The target is the sulfur carrier protein ThiS from a Planctomycetota bacterium, and the sequence shown may be one domain of it.

Target sequence: MMQRMSLTLAVNGKPQEVPTGSLLPDLLKTLGLADAQVALEINGKLVPKRKWPVRELSSGDRIEVVTLVGGG

Starting binder, a nanobody numbered sequentially from its first residue: QVQLQESGGGLVQAGGSLRLSCAASGSISSFDRIGWYRQAPGKQRELVAVIRSDEPAYADSVKGRFTISRDNAKNTVYLQMDSLRPEDTAVYYCNAYRFGRPVDDYWGQGTQVTVSS

Computed backbone of the complex, before any changes:
């Protein structure tokens, strides 16, 4: 059995804790953003949406979430 | 509590195939994701493949060679590994995650895969 550990991330400058082994979609669900239209940067680099399902998170990651505003 | 047990590992020649199974002691249909991680000697554990509902996703290093699937009636998740390479040598772990307060995060004990050149 692996020992459960947590990670501390920064999301839009605010601390966020998630379990070790968390993936980016897990974080988005925690933030209430699972179905939201957003762009994501991690550590200053854009993360393309096709990579989200497999993006692993690490302690100290700085995540910027930008809500996309579109014409309806 | 859900218990996860991996099986199907072993020694195989490069270019060969193995199928890993992860049997759960309870229902797997309620988990938000089930996946496979691996840890090679001297390396950090890394994600290999994950399935959310019936939508699989893969690490770049295995895309096109590995296939994750699940059978909810048998509470089992599979990893079909084809075109195996020596760099796929690792202990493979099954992981099941369910969102909640607290989250449910279960890990198996792992199964060894060794790919000889």
């Amino acid at each position: 059995m692996m020992q459960r550990m947590s990670l501390t991330l920064a999301v839009n400058g605010k601390p966020q804790e998630v379990p070790t082994g968390s993936l980016l979609p897990d974080l988005l669900k925690t933030l209430g953003l699972a179905d939201a239209q957003v762009a994501l940067e991690i550590n200053g680099k854009l993360v393309p949406k096709r990579k989200w399902p497999v993006r692993e998170l690490s302690s100290g990651d700085r995540i910027e979430v930008v809500t996309l505003v579109g014409g309806g | 509590q859900v218990q996860l047990q991996e099986s199907g590992g072993g020694l195989v020649q490069a270019g060969g195939s193995l199928r890993l199974s992860c049997a759960a002691s309870g229902s797997i249909s309620s988990f938000d994701r089930i996946g496979w991680y691996r840890q090679a000697p001297g390396k950090q554990r890394e994600l290999v493949a994950v399935i959310r509902s019936d939508e699989p996703a893969y690490a770049d290093s295995v895309k096109g060679r590995f296939t994750i699937s699940r059978d909810n009636a048998k509470n089992t998740v599979y990893l079909q590994m084809d075109s195996l390479r020596p760099e796929d040598t690792a202990v493979y772990y099954c992981n099941a995650y369910r969102f909640g307060r607290p989250v449910d995060d279960y890990w198996g004990q792992g199964t060894q895969v060794t790919v000889s050149s």

Every structure and every outcome described here is computed; nothing has been measured in an assay.

The first round makes three replacements at once: R33W in CDR1, A59L in CDR2 and D105S in CDR3. In the starting binder, Arg33 does a great deal. Its side chain hydrogen-bonds to the backbone of the target's Gly21, lies against the target's Leu23 and Asp26, and forms a salt bridge with that same Asp26. Ala59 only grazes the target's Val54, and Asp105 lightly touches the target's Arg4, Pro19 and Thr20. R33W, A59L and D105S, applied together to this binder, are predicted to yield a much looser binder of the target. The model cannot place the variant reliably, so there are no new contacts to read. One likely factor is that tryptophan has no positive charge to offer Asp26, though the three replacements can't be separated. The starting binder remains the working design.

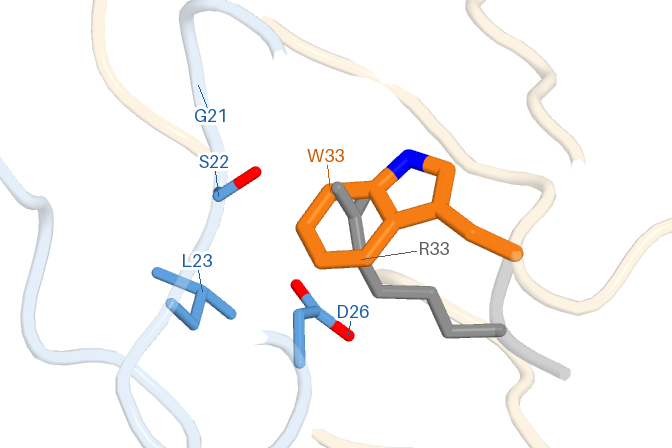
Close-up of R33W, with the old side chain in gray, the new one in orange and the target's Gly21, Ser22, Leu23 and Asp26 in blue. Throughout, dashed lines are the polar contacts of just the one model drawn; only those that persist from model to model count as bonds in the text.

The next round tests V50Y alone. Val50 sits in CDR2, where its small greasy side chain rests on the target's Leu23. Mutation: V50Y; predicted binding call: weakened relative to the working design. The new tyrosine still covers Leu23, and it adds contact with the target's Pro53 and a hydrogen bond to that residue's backbone. Meanwhile the binder's Arg52 loses its own hydrogen bond to the Pro53 backbone. Perhaps the larger, polar tyrosine takes over a spot that Arg52 was using, so that little is gained overall. Val50 stays.

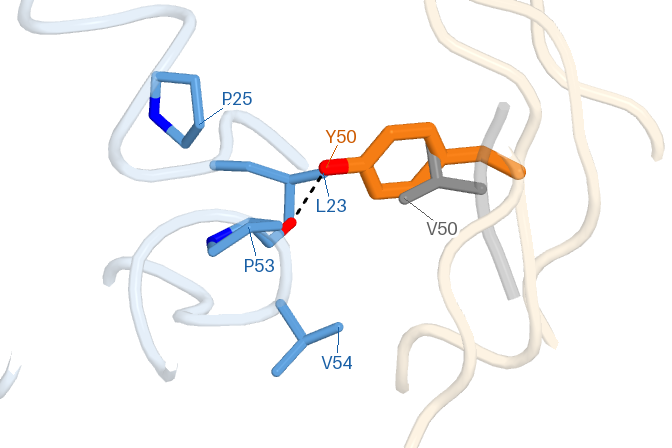
Close-up of V50Y, with the target's Leu23, Pro25, Pro53 and Val54.

Two replacements come together in this round, Y58P in CDR2 and Y97R in CDR3. Tyr58 has only a light touch on the target's Val54, while Tyr97 lies against the target's Asp26. The pair is predicted to render the binder neither more nor less potent at binding the target. Pro58 touches Val54 as lightly as before. Arg97 hydrogen-bonds to the backbones of the target's Thr20 and Gly21 and rests on Gly21. Around them, the binder's Ala57 gains contact with Pro53 and its Phe99 with Asp26, but Arg33 loses some of its contact with Asp26, and Tyr37 and Leu47 each lose a hydrogen bond to the target. The new polar contacts probably just offset those losses. Neither replacement is carried forward.

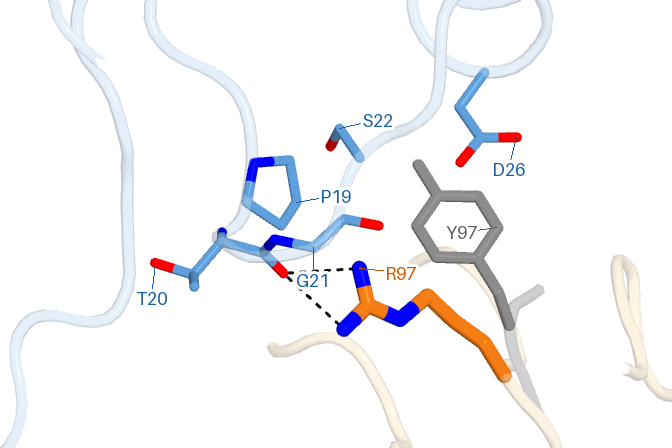
Close-up of Y97R, with the target's Pro19, Thr20, Gly21, Ser22 and Asp26.

Position 97 is tested again, this time on its own, with Y97V. The residue being replaced is still the tyrosine that lies against Asp26. When Y97V is applied, predicted contact with the target should weaken sharply. Val97 holds no steady contact with the target. Elsewhere, Leu47 of the binder loses both its contact with the target's Glu56 and its backbone hydrogen bond to it, and Phe99 lets go of the target's Thr30; Ala57 gains Pro53. Valine is short, and it is probably too small to cover the ground that tyrosine did. Tyr97 is kept.

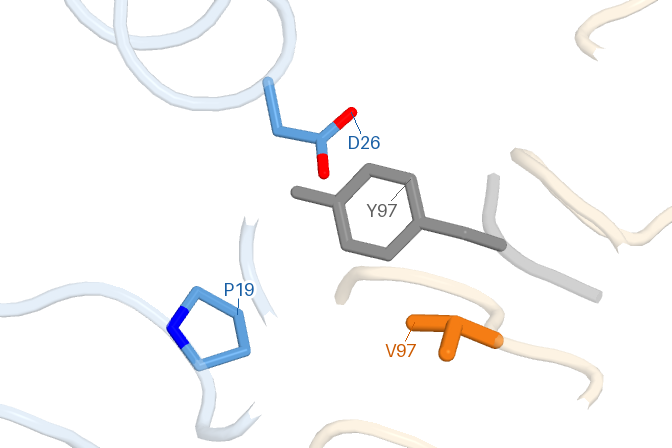
Close-up of Y97V, with the target's Pro19 and Asp26.

In CDR1, D32S replaces an acid that forms a salt bridge with the target's Lys29. The D32S variant showed reduced binding to the target in the prediction. Ser32 only brushes Lys29. The binder's Tyr97 and Asp105 both pick up contact with the target's Pro19, which evidently does not make up the difference. The plain inference is that serine, being neutral, cannot pair with the lysine's charge. Asp32 stays in the working design.

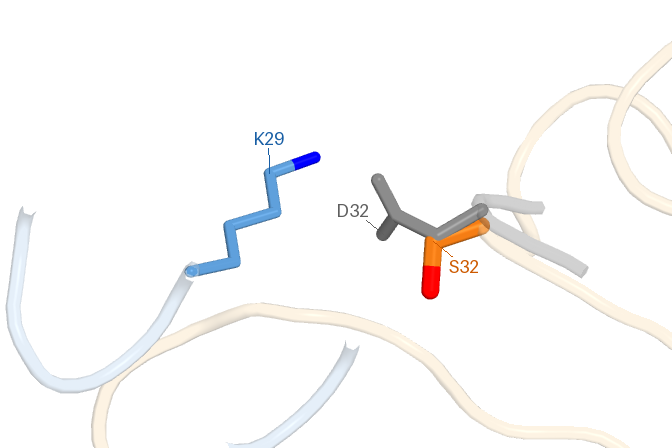
Close-up of D32S, with the target's Lys29.

The round after that changes CDR2 with R52L. Arg52 lies against the target's Pro25 and hydrogen-bonds to the backbone of Pro53. R52L, applied to this binder, is predicted to yield a much looser binder of the target. The variant's placement is too uncertain for its contacts to be interpreted. Leucine is similar in greasiness to the prolines nearby, but its side chain cannot hydrogen-bond, which may be what is missed here. Arg52 is retained.

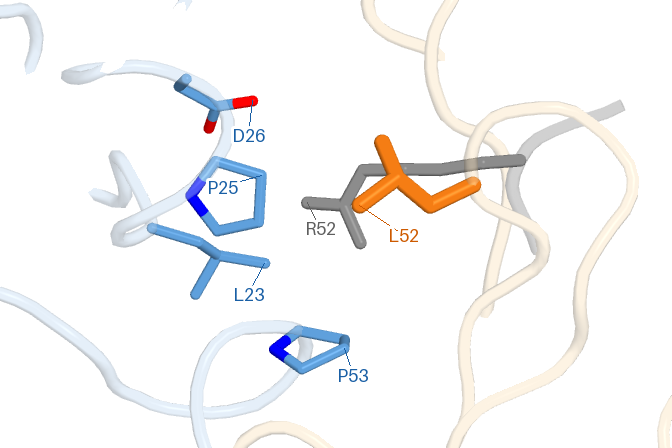
Close-up of R52L, with the target's Leu23, Pro25, Asp26 and Pro53.

Back in CDR3, Y97I offers a side chain one carbon larger than valine at the position where tyrosine meets Asp26. Mutation: Y97I; predicted binding call: weakened relative to the working design. Like valine, Ile97 finds no lasting contact with the target. Phe99 shifts as well, gaining Asp26 but losing Lys29 and Thr30, while Ala57 gains Pro53. Valine and isoleucine both branch right beside the backbone, and that shape may keep them from reaching Asp26. Tyr97 remains.

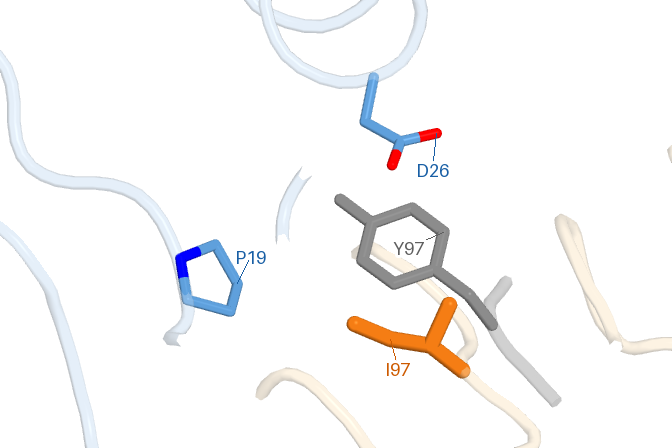
Close-up of Y97I, with the target's Pro19 and Asp26.

V103D puts an acid near the end of CDR3. Val103 contributes through its backbone, which hydrogen-bonds to the target's Arg4. The replacement is predicted to render the binder less potent at binding the target. Asp103 makes no steady contact, so the hydrogen bond to Arg4 is gone and no salt bridge takes its place. Arg52 also loses its hydrogen bond to Pro53, although Tyr97 gains Pro19. An acid near an arginine looks appealing on paper, but here the charge seems to go unpaired. Val103 stays.

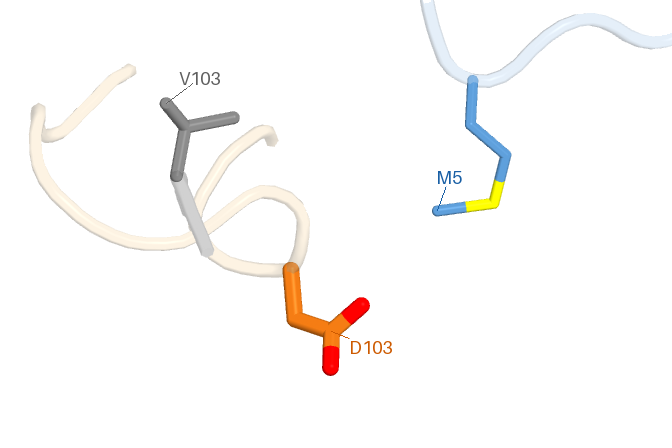
Close-up of V103D, with the old binder laid onto the new pose and the target's Met5 drawn.

Three replacements are combined next: D32F and R33K in CDR1, and D105F in CDR3. Asp32 has its salt bridge with Lys29, Arg33 has its set of contacts with Gly21, Leu23 and Asp26, and Asp105 only skims Arg4, Pro19 and Thr20. When D32F, R33K and D105F are applied, predicted contact with the target should persist essentially unchanged. Phe32 has no steady partner, so the Lys29 salt bridge is lost. Lys33, however, reproduces every contact that Arg33 made, and Phe105 settles on Pro19. Leu47 gives up Glu56 while Tyr37 picks it up. Since lysine also carries a positive charge, it can plausibly stand in for arginine opposite Asp26. The working design is not changed.

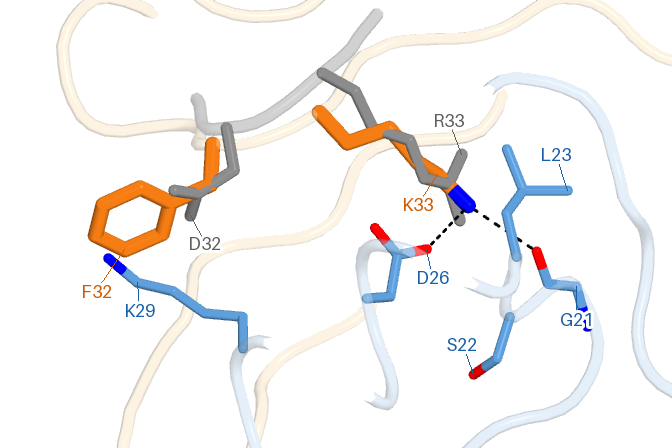
Close-up of R33K and D32F, with the target's Gly21, Ser22, Leu23, Asp26 and Lys29.

Arg33 is replaced once more, in a set of R33N, A59Y and V103E. The arginine's roles are as before; Ala59 just reaches Val54, and Val103 holds Arg4 through its backbone. The R33N, A59Y, V103E variant showed strongly reduced binding to the target in the prediction. No dependable placement emerges, so the new side chains have no contacts to report. Asparagine is polar but uncharged, so it could not restore the salt bridge with Asp26, though the other two replacements may share the blame. All three are dropped.

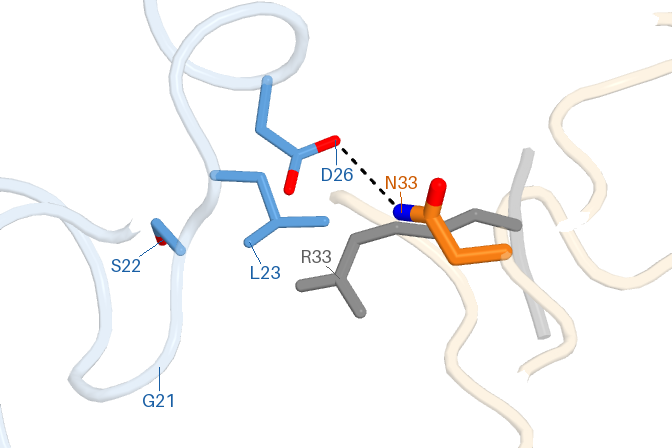
Close-up of R33N, with the target's Gly21, Ser22, Leu23 and Asp26.

This round pairs D32E in CDR1 with F99D in CDR3. Both old residues meet the target's Lys29: Asp32 by a salt bridge, Phe99 by lying against it and the neighboring Thr30. D32E and F99D, applied to this binder, are predicted to yield a looser binder of the target. Glu32 and Asp99 each form a salt bridge with Lys29, but Glu32 also ends up near the target's Asp26, a like charge. Arg33 loses some contact with Asp26, and Tyr37 and Arg52 lose hydrogen bonds to the backbones of Gly21 and Pro53; Ala57 gains Pro53. Two acids sharing one lysine, with another acid close by, is probably more negative charge than this spot can use. Asp32 and Phe99 are kept.

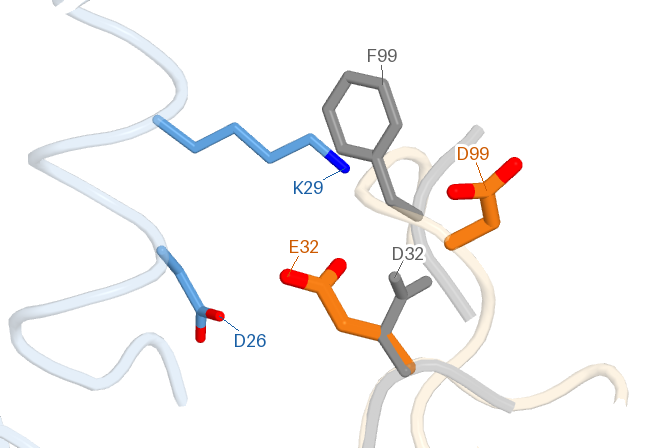
Close-up of F99D and D32E, with the old binder laid onto the new pose and the target's Asp26 and Lys29 drawn.

A57N in CDR2 and Y97L in CDR3 are made together. Ala57 lightly touches Pro53 and Val54, and Tyr97 lies against Asp26. Mutation: A57N with Y97L; predicted binding call: improved relative to the working design. Asn57 now rests firmly on Pro53. Leu97 keeps Asp26 and adds Pro19, while Phe99 gains Asp26 and Asp105 gains Pro19. The costs are Arg33's contact with Leu23 and Phe99's with Thr30. Leucine branches one carbon farther out than valine or isoleucine, which may let it reach what they could not, but the credit can't be divided between the two replacements. Both are carried forward, and the working design now has Asn57 and Leu97.

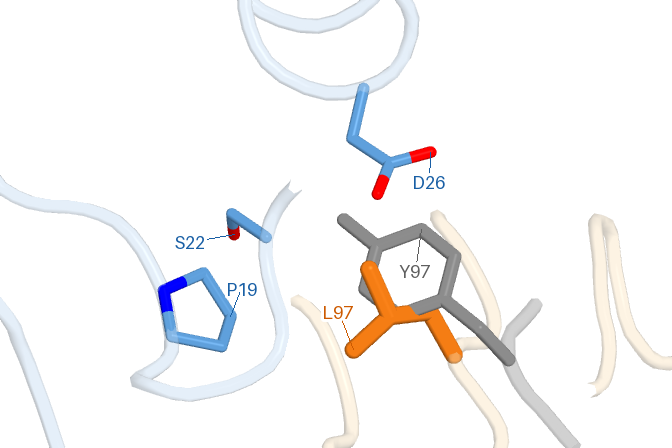
Close-up of Y97L, with the target's Pro19, Ser22 and Asp26.

On this updated binder, D32T, Y58I and V103A are tried as a set. Asp32 still pairs with Lys29, Tyr58 still only grazes Val54, and Val103 now lies against Pro19. The set is predicted to render the binder far less potent at binding the target. The modelled complex is not settled enough to show what the new residues do. Threonine has no charge for Lys29, and that may contribute, but nothing here isolates it from the other two. None of the three is kept.

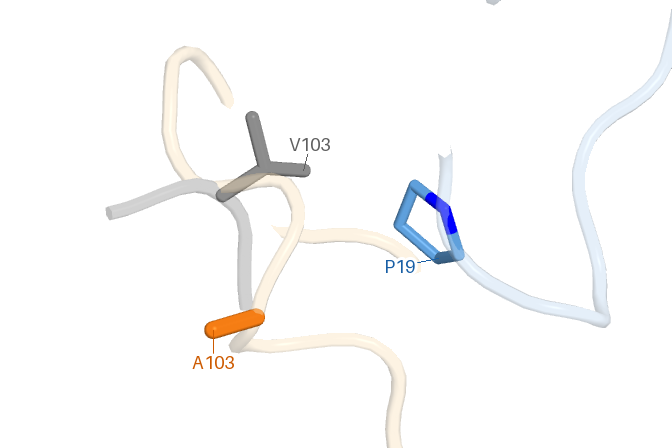
Close-up of V103A, with the variant laid onto the earlier design's pose and the target's Pro19 drawn.

V50I makes a small change in CDR2, adding one carbon to the valine that rests on Leu23. When V50I is applied, predicted contact with the target should weaken sharply. Ile50 makes only slight contact with Leu23 and Pro53. Arg33 regains Leu23, but Tyr37 loses its contact with Gly21. These shifts look too modest to explain so large a drop, and the cause is left open. Val50 remains in the working design.

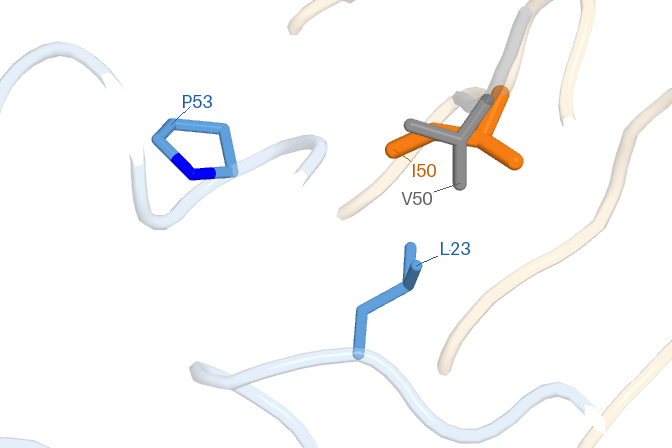
Close-up of V50I, with the target's Leu23 and Pro53.

D105M alters the far end of CDR3, where Asp105 now lies against Pro19. The D105M variant showed improved binding to the target in the prediction. Met105 keeps Pro19 and extends to Gly21, and Arg33 recovers its contact with Leu23. In exchange, Asp32 loses its salt bridge with Lys29 and Leu97 lets go of Pro19. A long, greasy methionine probably suits the surface of a proline better than a charged aspartate does. This replacement was made alone, so the predicted gain belongs to it, and Met105 joins the working design.

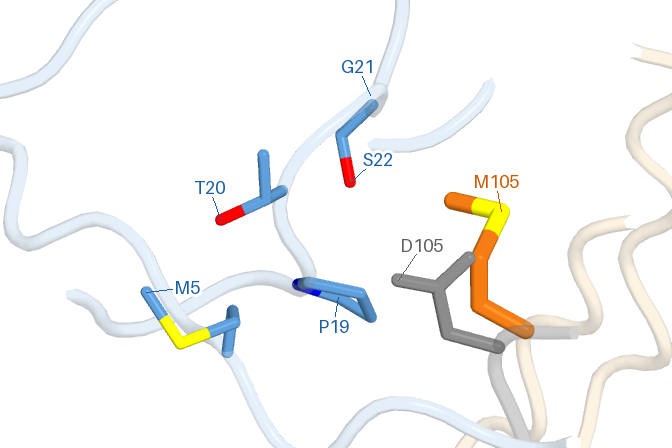
Close-up of D105M, with the target's Met5, Pro19, Thr20, Gly21 and Ser22.

R33Y returns to the center of CDR1. In the current binder, Arg33 hydrogen-bonds to the Gly21 backbone, lies against Leu23 and pairs with Asp26. R33Y, applied to this binder, is predicted to yield a much looser binder of the target. The model finds no trustworthy arrangement for it. Tyrosine can hydrogen-bond and cover a greasy surface, but it has no positive charge, and that is the likeliest loss. Arg33 stays.

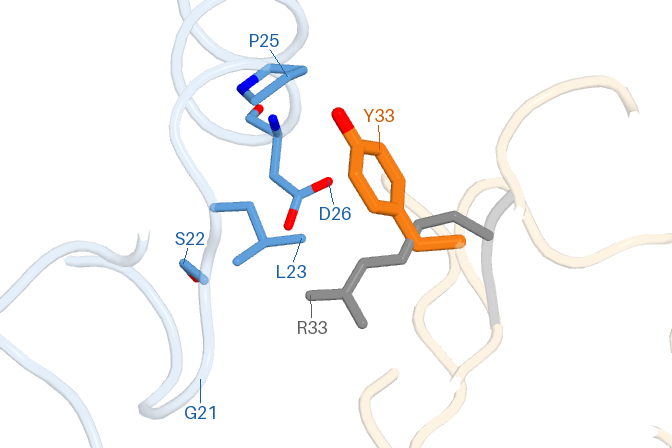
Close-up of R33Y, with the variant laid onto the earlier design's pose and the target's Gly21, Ser22, Leu23, Pro25 and Asp26 drawn.

N57S and M105I revisit two positions already changed. Asn57 rests on Pro53, and Met105 covers Pro19 and Gly21. Mutation: N57S with M105I; predicted binding call: weakened relative to the working design. Ser57 has only a slight touch on Pro53 and Val54, while Ile105 covers the same two residues as methionine. Asp32 regains its salt bridge with Lys29, and Arg52 swaps a salt bridge with Asp26 for contacts with Pro53. The smaller serine may simply cover less of Pro53, but the contacts don't settle which replacement matters more. Asn57 and Met105 are kept.

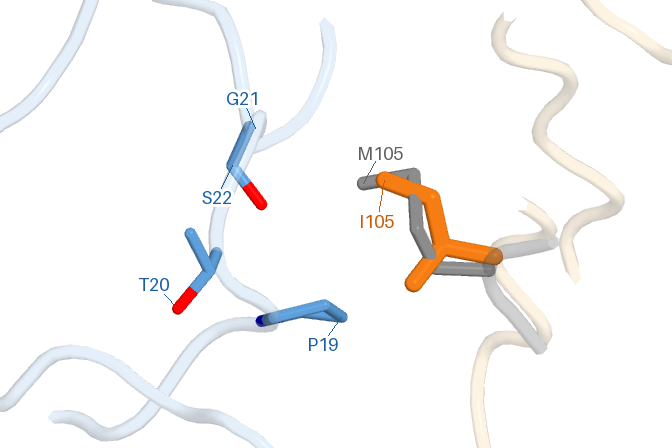
Close-up of M105I, with the target's Pro19, Thr20, Gly21 and Ser22.

This round combines I34M in CDR1, V50Y in CDR2 and F99Q in CDR3. Ile34 makes no steady contact with the target, Val50 rests on Leu23, and Phe99 lies against Asp26 and Lys29. The three together are predicted to render the binder more potent at binding the target. Met34 still makes no steady contact. Tyr50 covers Leu23 and Pro53 and hydrogen-bonds to the Pro53 backbone, just as it did when tried alone. Gln99 hydrogen-bonds to the Asp26 backbone and to Thr30 while keeping Lys29, and Asp32 regains its salt bridge with Lys29. Arg52 loses Pro25, and Asn57 loses Pro53. Glutamine's polar side chain plausibly suits this polar stretch better than phenylalanine did, but no single replacement can be given the credit. All three are carried forward.

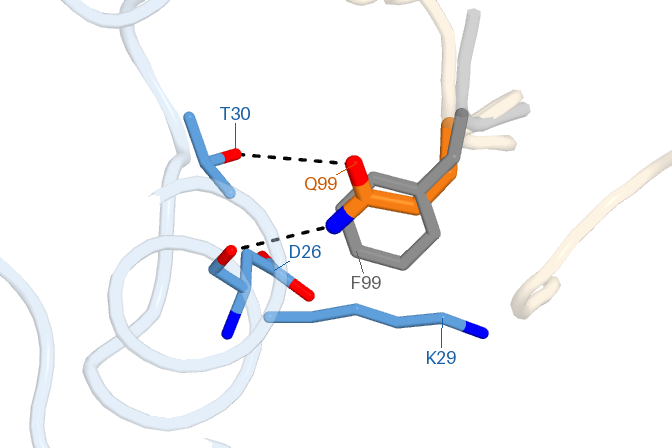
Close-up of F99Q, with the target's Asp26, Lys29 and Thr30.

This is the overall best design, predicted to bind far better than the starting binder. It differs from the start by I34M, V50Y, A57N, Y97L, F99Q and D105M.

Best design: QVQLQESGGGLVQAGGSLRLSCAASGSISSFDRMGWYRQAPGKQRELVAYIRSDEPNYADSVKGRFTISRDNAKNTVYLQMDSLRPEDTAVYYCNALRQGRPVDMYWGQGTQVTVSS

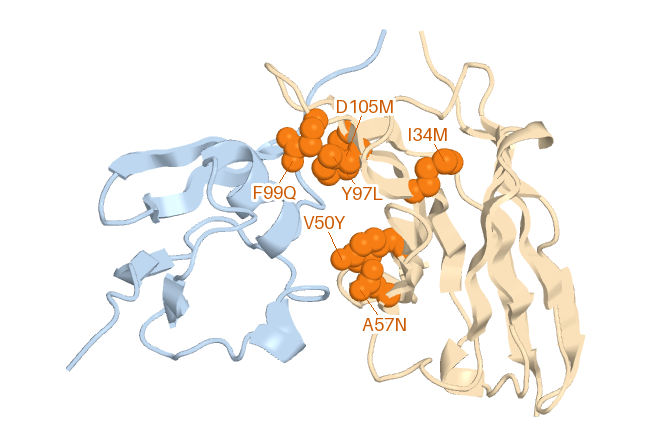
The whole complex, with the target in pale blue, the binder in pale orange and the side chains that differ from the start shown as orange spheres.

What the predictions favor for this target begins with a positive charge at position 33, facing Asp26. Arginine holds that place throughout, lysine kept its contacts in a combination that broke even, and tryptophan, asparagine and tyrosine all came with large predicted losses, tyrosine on its own. Position 52 also favors arginine, though only leucine was tried against it. An acid at position 32 helps by pairing with Lys29: serine alone weakened the prediction. The salt bridge is not indispensable, however, since D105M improved the prediction while losing it.

In CDR3, position 97 favors a side chain that reaches Asp26. Leucine does so in the best design, whereas valine and isoleucine, each tested alone, did not. Position 105 favors a long, greasy side chain over Pro19 and Gly21, with methionine the clearest case. At position 99, glutamine sits in the best design and aspartate in a weakened one, but both arrived with other replacements. Position 103 is best left as valine: aspartate alone weakened the prediction, and glutamate and alanine appeared only in combinations that fared much worse.

In CDR2, position 50 depends on its surroundings. Tyrosine weakened the starting binder yet belongs to the best design, while isoleucine did badly. Asparagine at 57 is favored more tentatively, because it was never tested alone. What to avoid is clearer: removing the charge at 33, crowding extra acids around Lys29 and Asp26, and putting side chains that branch beside the backbone at 97.